Student: What is the target, and where does the binder sit on it?

Tutor: It is a proteasome assembly chaperone family protein from a Candidatus Bathyarchaeota archaeon. The binder, a nanobody, is modelled against two helical stretches that mix hydrophobic and charged side chains, and against the charged tail that follows them. All structures and binding changes here are computed, with no measurement to confirm them.

Student: The target sequence is: MSRARIFKDELIERNIKFLAIYIETTNACLILLSEKEDRLGTLVAAIPPGKGLIGPATSSVLLGSKNATLARILAERMASKTNKVALVSIYLETLEESVAGPILIRLIEKIQSKKAEKEETKTEAEKVKEAET

The starting nanobody is: QVQLVETGGGLVQPGGSLRLSCTASGYRINAYGTNWVRQAPGKGLEWLSGIGINAGNIYYVDSVKGRFTISRDNAKNTLYLQMNSLQPDDTAVYFCAREKGSFFSDELAYWGQGTQVTVSS

The two are predicted to dock like this:
């Protein structure tokens, strides 16, 4: 099945809840990062570098301006690592970018760990199925 | 539970070849960057090669370029290192090591126990 995959996760830091909704398609990854409740904030798109090139992805702010520097950093890194278009939305109320950045990075990585574990479970089931035939 | 297991080491004559394997469990091998690192007797760790989430992102230290080839088989959840033209100074314990994070941490946080490669007459 090649349907889009959706993952949700959260963490609490400094008594603030941070939320993520992650959507992955064949050619793109999208993440909505929010404080307190799911909200669309500043939205950035990044395009991966060309094949075989080392360097930053190209990014554009599509909506908003607050926290745009952080949104660009996250989107460009995700696009470069996955070779997919990356869309990042950041909505913050309480913390400045420099404090929130590491927190949001941990939340993104927490989602990637959850995704990786789900793929491992599927492969293990496929191995058992093959052994039974 | 993240585990990495190296196999394929052994004794080989100078000029010979070996293929090392690193089988991952607890996660998908292509979800993180994975690297080969070696440690010769009495020496520090030497990074050799890495492959990223994107299989087109392959890197080598200059001393092994042209002799060693990193590859990955996602279906077998296994990383390989093909080593050709082996010399006595390639004698070492070879480790595979996974990066801590998918995107934001290149720190090598998960290590196998290593496999011994000995190049000797």
């Amino acid at each position: 099945m090649s349907r889009a995959r959706i993952f949700k996760d959260e963490l609490i830091e400094r008594n603030i809840k941070f939320l993520a909704i992650y959507i992955e398609t064949t050619n793109a990854c999208l993440i909505l990062l929010s404080e307190k409740e799911d909200r669309l904030g500043t939205l950035v798109a990044a395009i991966p570098p060309g094949k075989g090139l080392i360097g930053p992805a190209t990014s554009s702010v599509l909506l908003g301006s607050k926290n745009a520097t952080l949104a660009r950093i996250l989107a460009e890194r995700m696009a470069s690592k996955t070779n997919k278009v990356a869309l990042v939305s950041i909505y913050l109320e309480t913390l400045e970018e420099s404090v929130a950045g590491p927190i949001l990075i941990r939340l993104i990585e927490k989602i990637q760990s959850k995704k990786a574990e789900k793929e491992e479970t599927k492969t293990e089931a496929e191995k058992v199925k093959e052994a039974e035939t | 539970q993240v585990q990495l297991v190296e196999t394929g080491g052994g004794l080989v004559q100078p000029g010979g070849s070996l293929r090392l394997s690193c089988t991952a469990s607890g996660y998908r091998i292509n979800a993180y960057g994975t690297n080969w690192v070696r440690q010769a007797p009495g020496k520090g760790l030497e990074w050799l090669s890495g492959i990223g989430i994107n299989a087109g992102n392959i890197y080598y230290v200059d001393s092994v370029k042209g002799r060693f080839t990193i590859s990955r088989d996602n279906a077998k959840n296994t990383l390989y290192l093909q080593m050709n033209s082996l010399q006595p100074d390639d004698t070492a314990v070879y480790f595979c090591a996974r990066e801590k994070g998918s995107f934001f941490s290149d720190e090598l946080a998960y290590w196998g126990q290593g496999t011994q490669v000995t190049v000797s007459s």

What holds them together?

Tutor: Numbering each chain sequentially, the binder's CDR3 lies across the helices, with its F104 against target L74, R77, I105, I108 and E109. CDR2 sits by target K81 and N83, and CDR1 meets the tail. We compare each mutant with the template, meaning the best design so far.

Student: Binder E99, in CDR3, forms a salt bridge with target K81. Imagine a version differing only by E99R. How would its affinity compare?

Tutor: Its predicted affinity is far lower, and it has no reliable pose. Arginine probably replaces attraction to the lysine with repulsion.

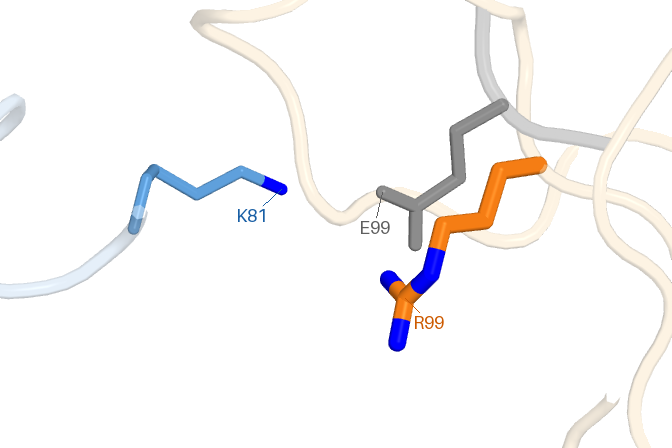
E99R is shown near target K81, with the old side chain gray, the new one orange and the target residue blue. Throughout, dashed lines are the polar contacts of just the one model drawn; the text counts only contacts that most of the models share.

Student: Binder S102 touches target Q112 and makes a backbone hydrogen bond to E109, while binder D106 forms salt bridges with target R77 and K81. Would you expect S102I+D106N to loosen the hold?

Tutor: Yes, the predicted hold loosens greatly, leaving the new contacts uncertain. Losing the negative charge beside two basic residues is a plausible cause, but either substitution could be responsible.

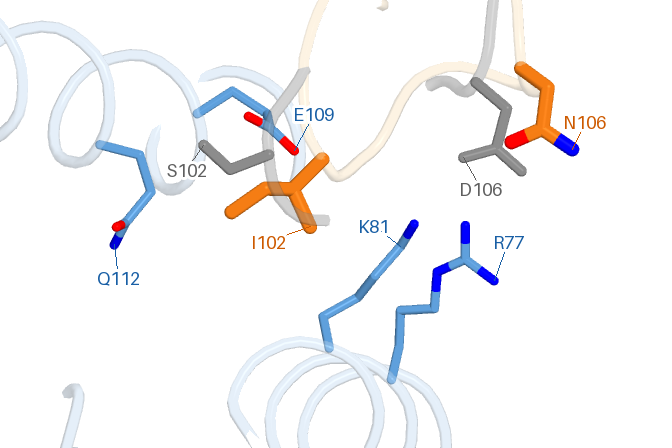
S102I+D106N is overlaid on the template pose near target R77, K81, E109 and Q112.

Student: Does S102G, at that same serine beside target E109 and Q112, enhance binding?

Tutor: No, it sharply reduces predicted binding, and no dependable pose emerges. Glycine can still make backbone hydrogen bonds, so the cost may lie in lost packing or a floppier loop.

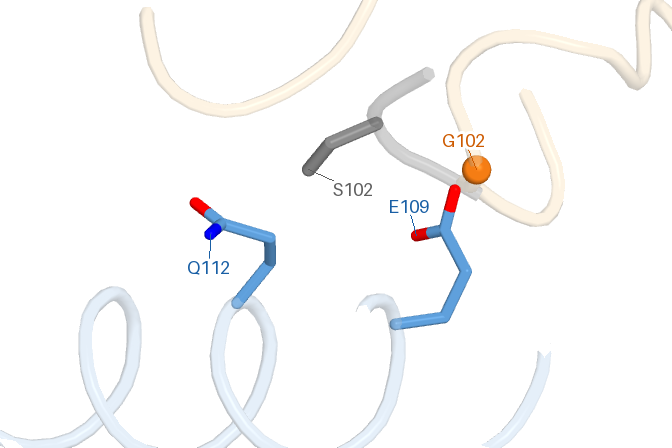
S102G is overlaid on the template pose near target E109 and Q112.

Student: Binder F103 nestles among target M78, K81, T82, I108 and Q112, with backbone hydrogen bonds to R77 and E109. How would affinity compare with F103W?

Tutor: It is predicted to be much lower. The mutant's placement is uncertain, but the larger indole may not fit between the helices.

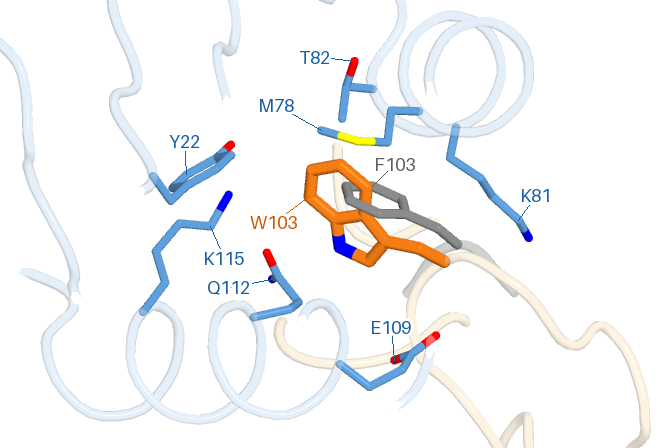
F103W is shown with target residues including M78, K81, T82 and Q112.

Student: Binder G26, in CDR1, only grazes target E117 and E120. Would changing it along with that phenylalanine, as G26A+F103L, loosen the hold?

Tutor: No, the predicted hold tightens, and this becomes the template. A26 still only grazes the same residues. L103 keeps both backbone hydrogen bonds, but its packing narrows to target Q112. Meanwhile binder I53 gains contact with target T82, and binder F104 with target M78. A smaller hydrophobic side chain may let its neighbours settle closer, though neither substitution is tested alone.

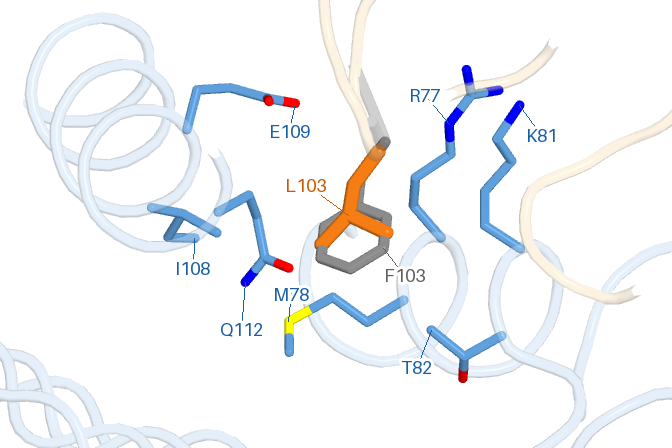
F103L is shown with target R77, M78, K81, T82, I108, E109 and Q112.

Student: Binder S102 and L103 now both touch target Q112 and bond to E109 through the backbone, as L103 also does to target R77. Does S102H+L103S enhance binding?

Tutor: No, computed binding falls steeply, with no trustworthy pose. Histidine could crowd the loop, or serine could be too small and polar to replace leucine.

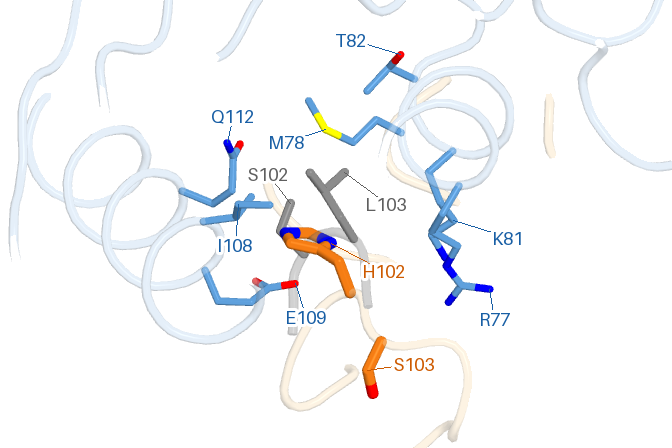
S102H+L103S is overlaid on the template pose near target residues including R77, M78, E109 and Q112.

Student: Binder Y27, in CDR1, just brushes target A116 and E120. How would a version with only Y27W compare?

Tutor: Its predicted affinity is far lower, and it cannot be placed reliably. Such faint contacts don't explain the loss.

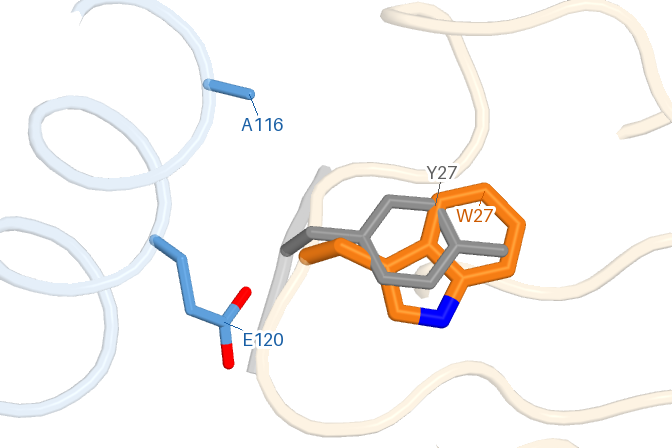
Y27W is overlaid on the template pose near target A116 and E120.

Student: Binder E99 pairs with target K81, and binder S102 meets target E109 and Q112. Would E99D+S102Q loosen the hold?

Tutor: Yes, the modelled hold is much looser and the pose unresolved. Aspartate keeps the charge but may not reach the lysine, while glutamine may be too bulky. The two effects can't be separated.

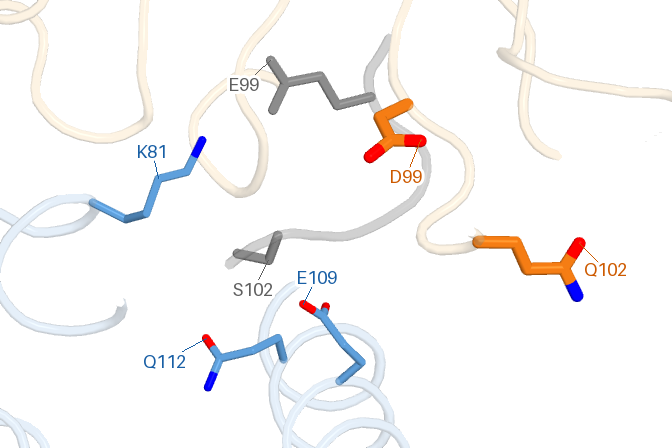
E99D+S102Q is overlaid on the template pose near target K81, E109 and Q112.

Student: S102G+D106P changes that serine and the aspartate bridging target R77 and K81. Does it enhance binding?

Tutor: No, predicted binding is greatly reduced, with no clear arrangement on the target. Proline cannot form those salt bridges and may distort CDR3, although S102G alone is already costly in the starting design.

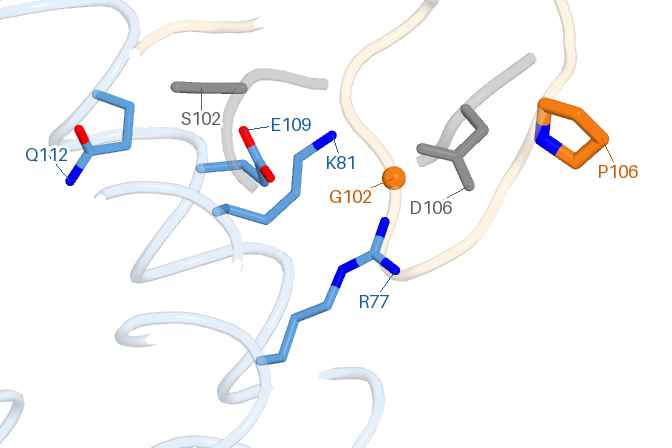
S102G+D106P is overlaid on the template pose near target R77, K81, E109 and Q112.

Student: Imagine S102G alone on the present template, where the serine still meets target E109 and Q112. How would affinity compare?

Tutor: It is again predicted to be far lower, without a settled pose. Glycine fares badly beside either phenylalanine or leucine, suggesting that the serine itself helps shape or seat the loop.

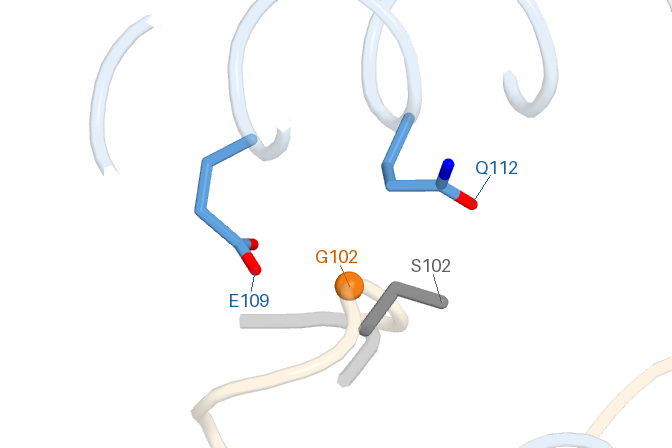
S102G is shown with target E109 and Q112.

Student: In this template, binder R28 rests against target E119 and E120, while binder Y27 skims target A116 and E120. Would Y27P+R28D loosen the hold?

Tutor: Yes, the prediction is a far weaker hold with uncertain contacts. The target's glutamates could repel aspartate, and proline could bend CDR1 unfavorably.

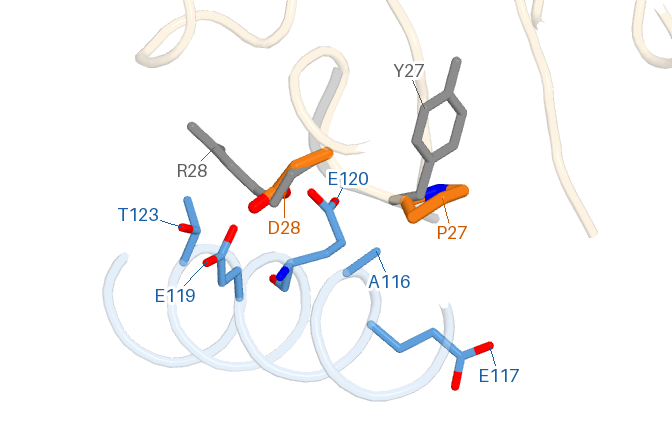
Y27P+R28D is overlaid on the template pose near target A116, E117, E119, E120 and T123.

Student: Binder L103 touches target Q112, with backbone bonds to R77 and E109. Does L103R enhance binding?

Tutor: No, it strongly reduces computed binding, and no convincing pose remains. A long, positive side chain probably suits neither the hydrophobic patch nor the nearby target R77 and K81.

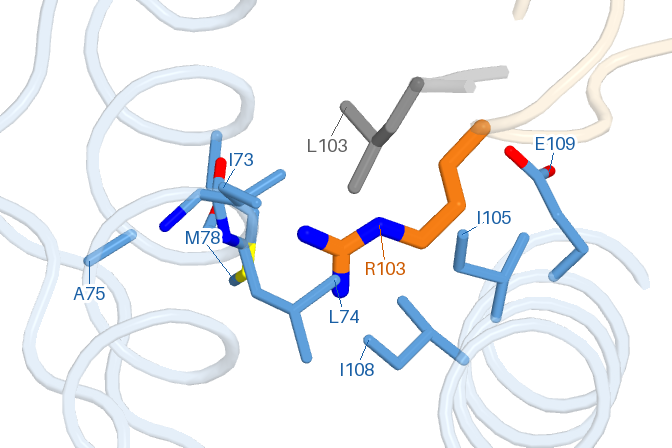
L103R is overlaid on the template pose with target residues including L74, M78, I105 and E109.

Student: Binder N54, in CDR2, touches target T82 and N83 and hydrogen-bonds to the T82 backbone. How would affinity compare if it changes together with that leucine, as N54E+L103D?

Tutor: Expected affinity is much lower, and the placement is unreliable. Burying aspartate near hydrophobic residues and target E109 is likely costly, and glutamate may lose asparagine's hydrogen bond. Either could dominate.

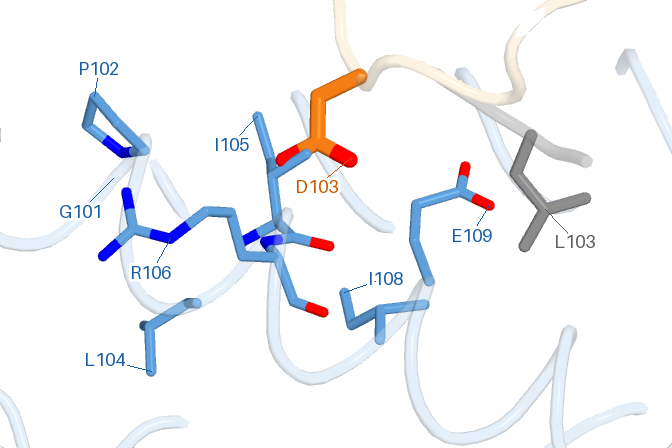
L103D is overlaid on the template pose with target residues including I105, R106, I108 and E109.

Student: Would Y27R, replacing the tyrosine in light contact with target A116 and E120, loosen the hold?

Tutor: Yes, it is predicted to loosen greatly, with no dependable pose, despite the acidic residues nearby. Since tryptophan also fares badly, tyrosine may support the shape of CDR1, but the contacts don't establish that.

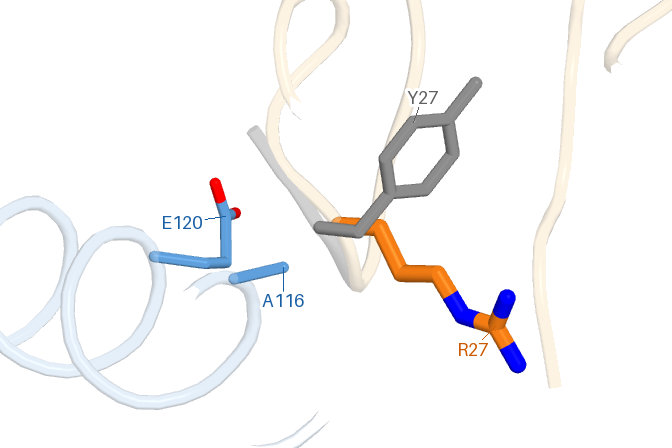
Y27R is overlaid on the template pose near target A116 and E120.

Student: Binder R28 lies against target E119 and E120. Does R28Y enhance binding?

Tutor: Yes, it enhances predicted binding and joins G26A+F103L in the template. Y28 lies along target A116, E117 and K118, with a backbone-to-backbone hydrogen bond to A116. Binder A26 gains the same kind of bond with target K118, and binder Y32 regains a contact with target A116 seen in the starting design. The flat ring may steady the tail so that the two backbones can pair.

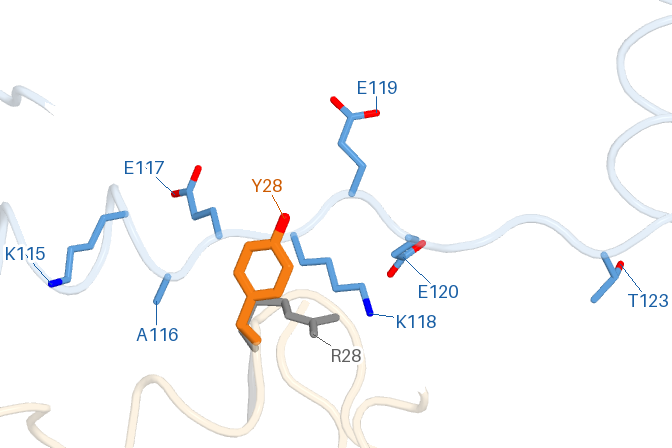
R28Y is shown with target residues including A116, E117, K118, E119 and E120.

Student: With binder Y28 now lying along target A116 to K118, imagine Y28I. How would its affinity compare?

Tutor: Predicted affinity is far lower than the template's. The pose shifts, I28 finds no lasting contact, and binder A26 loses its backbone bond to target K118. Hydrophobicity alone seems insufficient, perhaps because branched isoleucine lacks the ring's reach and broad face.

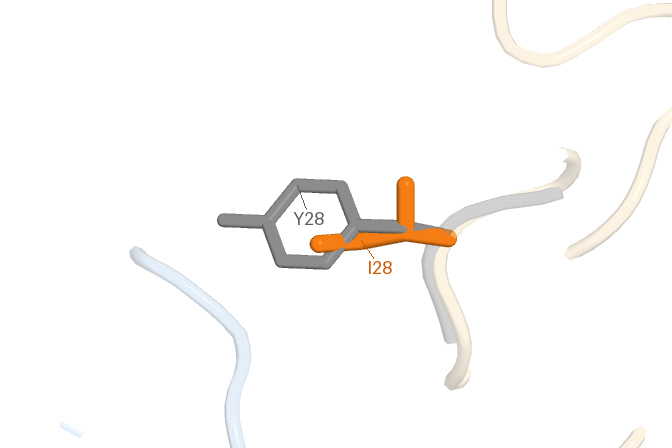
Y28I is shown with the template binder overlaid on the mutant's pose.

Student: Which design comes out best overall?

Tutor: The one carrying G26A+R28Y+F103L. It is predicted to bind far better than the start, with moderate confidence in its modelled interface.

Its sequence is: QVQLVETGGGLVQPGGSLRLSCTASAYYINAYGTNWVRQAPGKGLEWLSGIGINAGNIYYVDSVKGRFTISRDNAKNTLYLQMNSLQPDDTAVYFCAREKGSLFSDELAYWGQGTQVTVSS

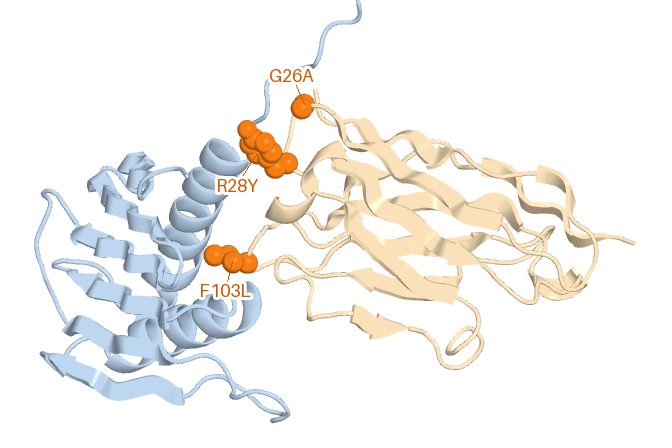
The final complex shows the target in pale blue and the binder in pale orange, with side chains that differ from the start as orange spheres.

Student: So what does this target want from a binder?

Tutor: In CDR3, the predictions favor acidic side chains facing the target's basic ones: binder E99 with target K81, and binder D106 with target R77 and K81. Binder positions 102 to 104 make backbone hydrogen bonds to target E109. Serine is favored at 102, and a moderately sized hydrophobic residue at 103, though leucine's advantage is seen only together with G26A. Binder F104 covers target L74, M78, I105 and I108, but no substitution tests it.

In CDR1, they favor tyrosine at both 27 and 28, with the backbones of binder A26 and Y28 pairing with the target's tail. They disfavor arginine at 99, glycine at 102, tryptophan or arginine at 27 or 103, and isoleucine at 28. Removing the charge at 106, or putting serine or aspartate at 103, also looks risky, although that evidence comes only from paired substitutions.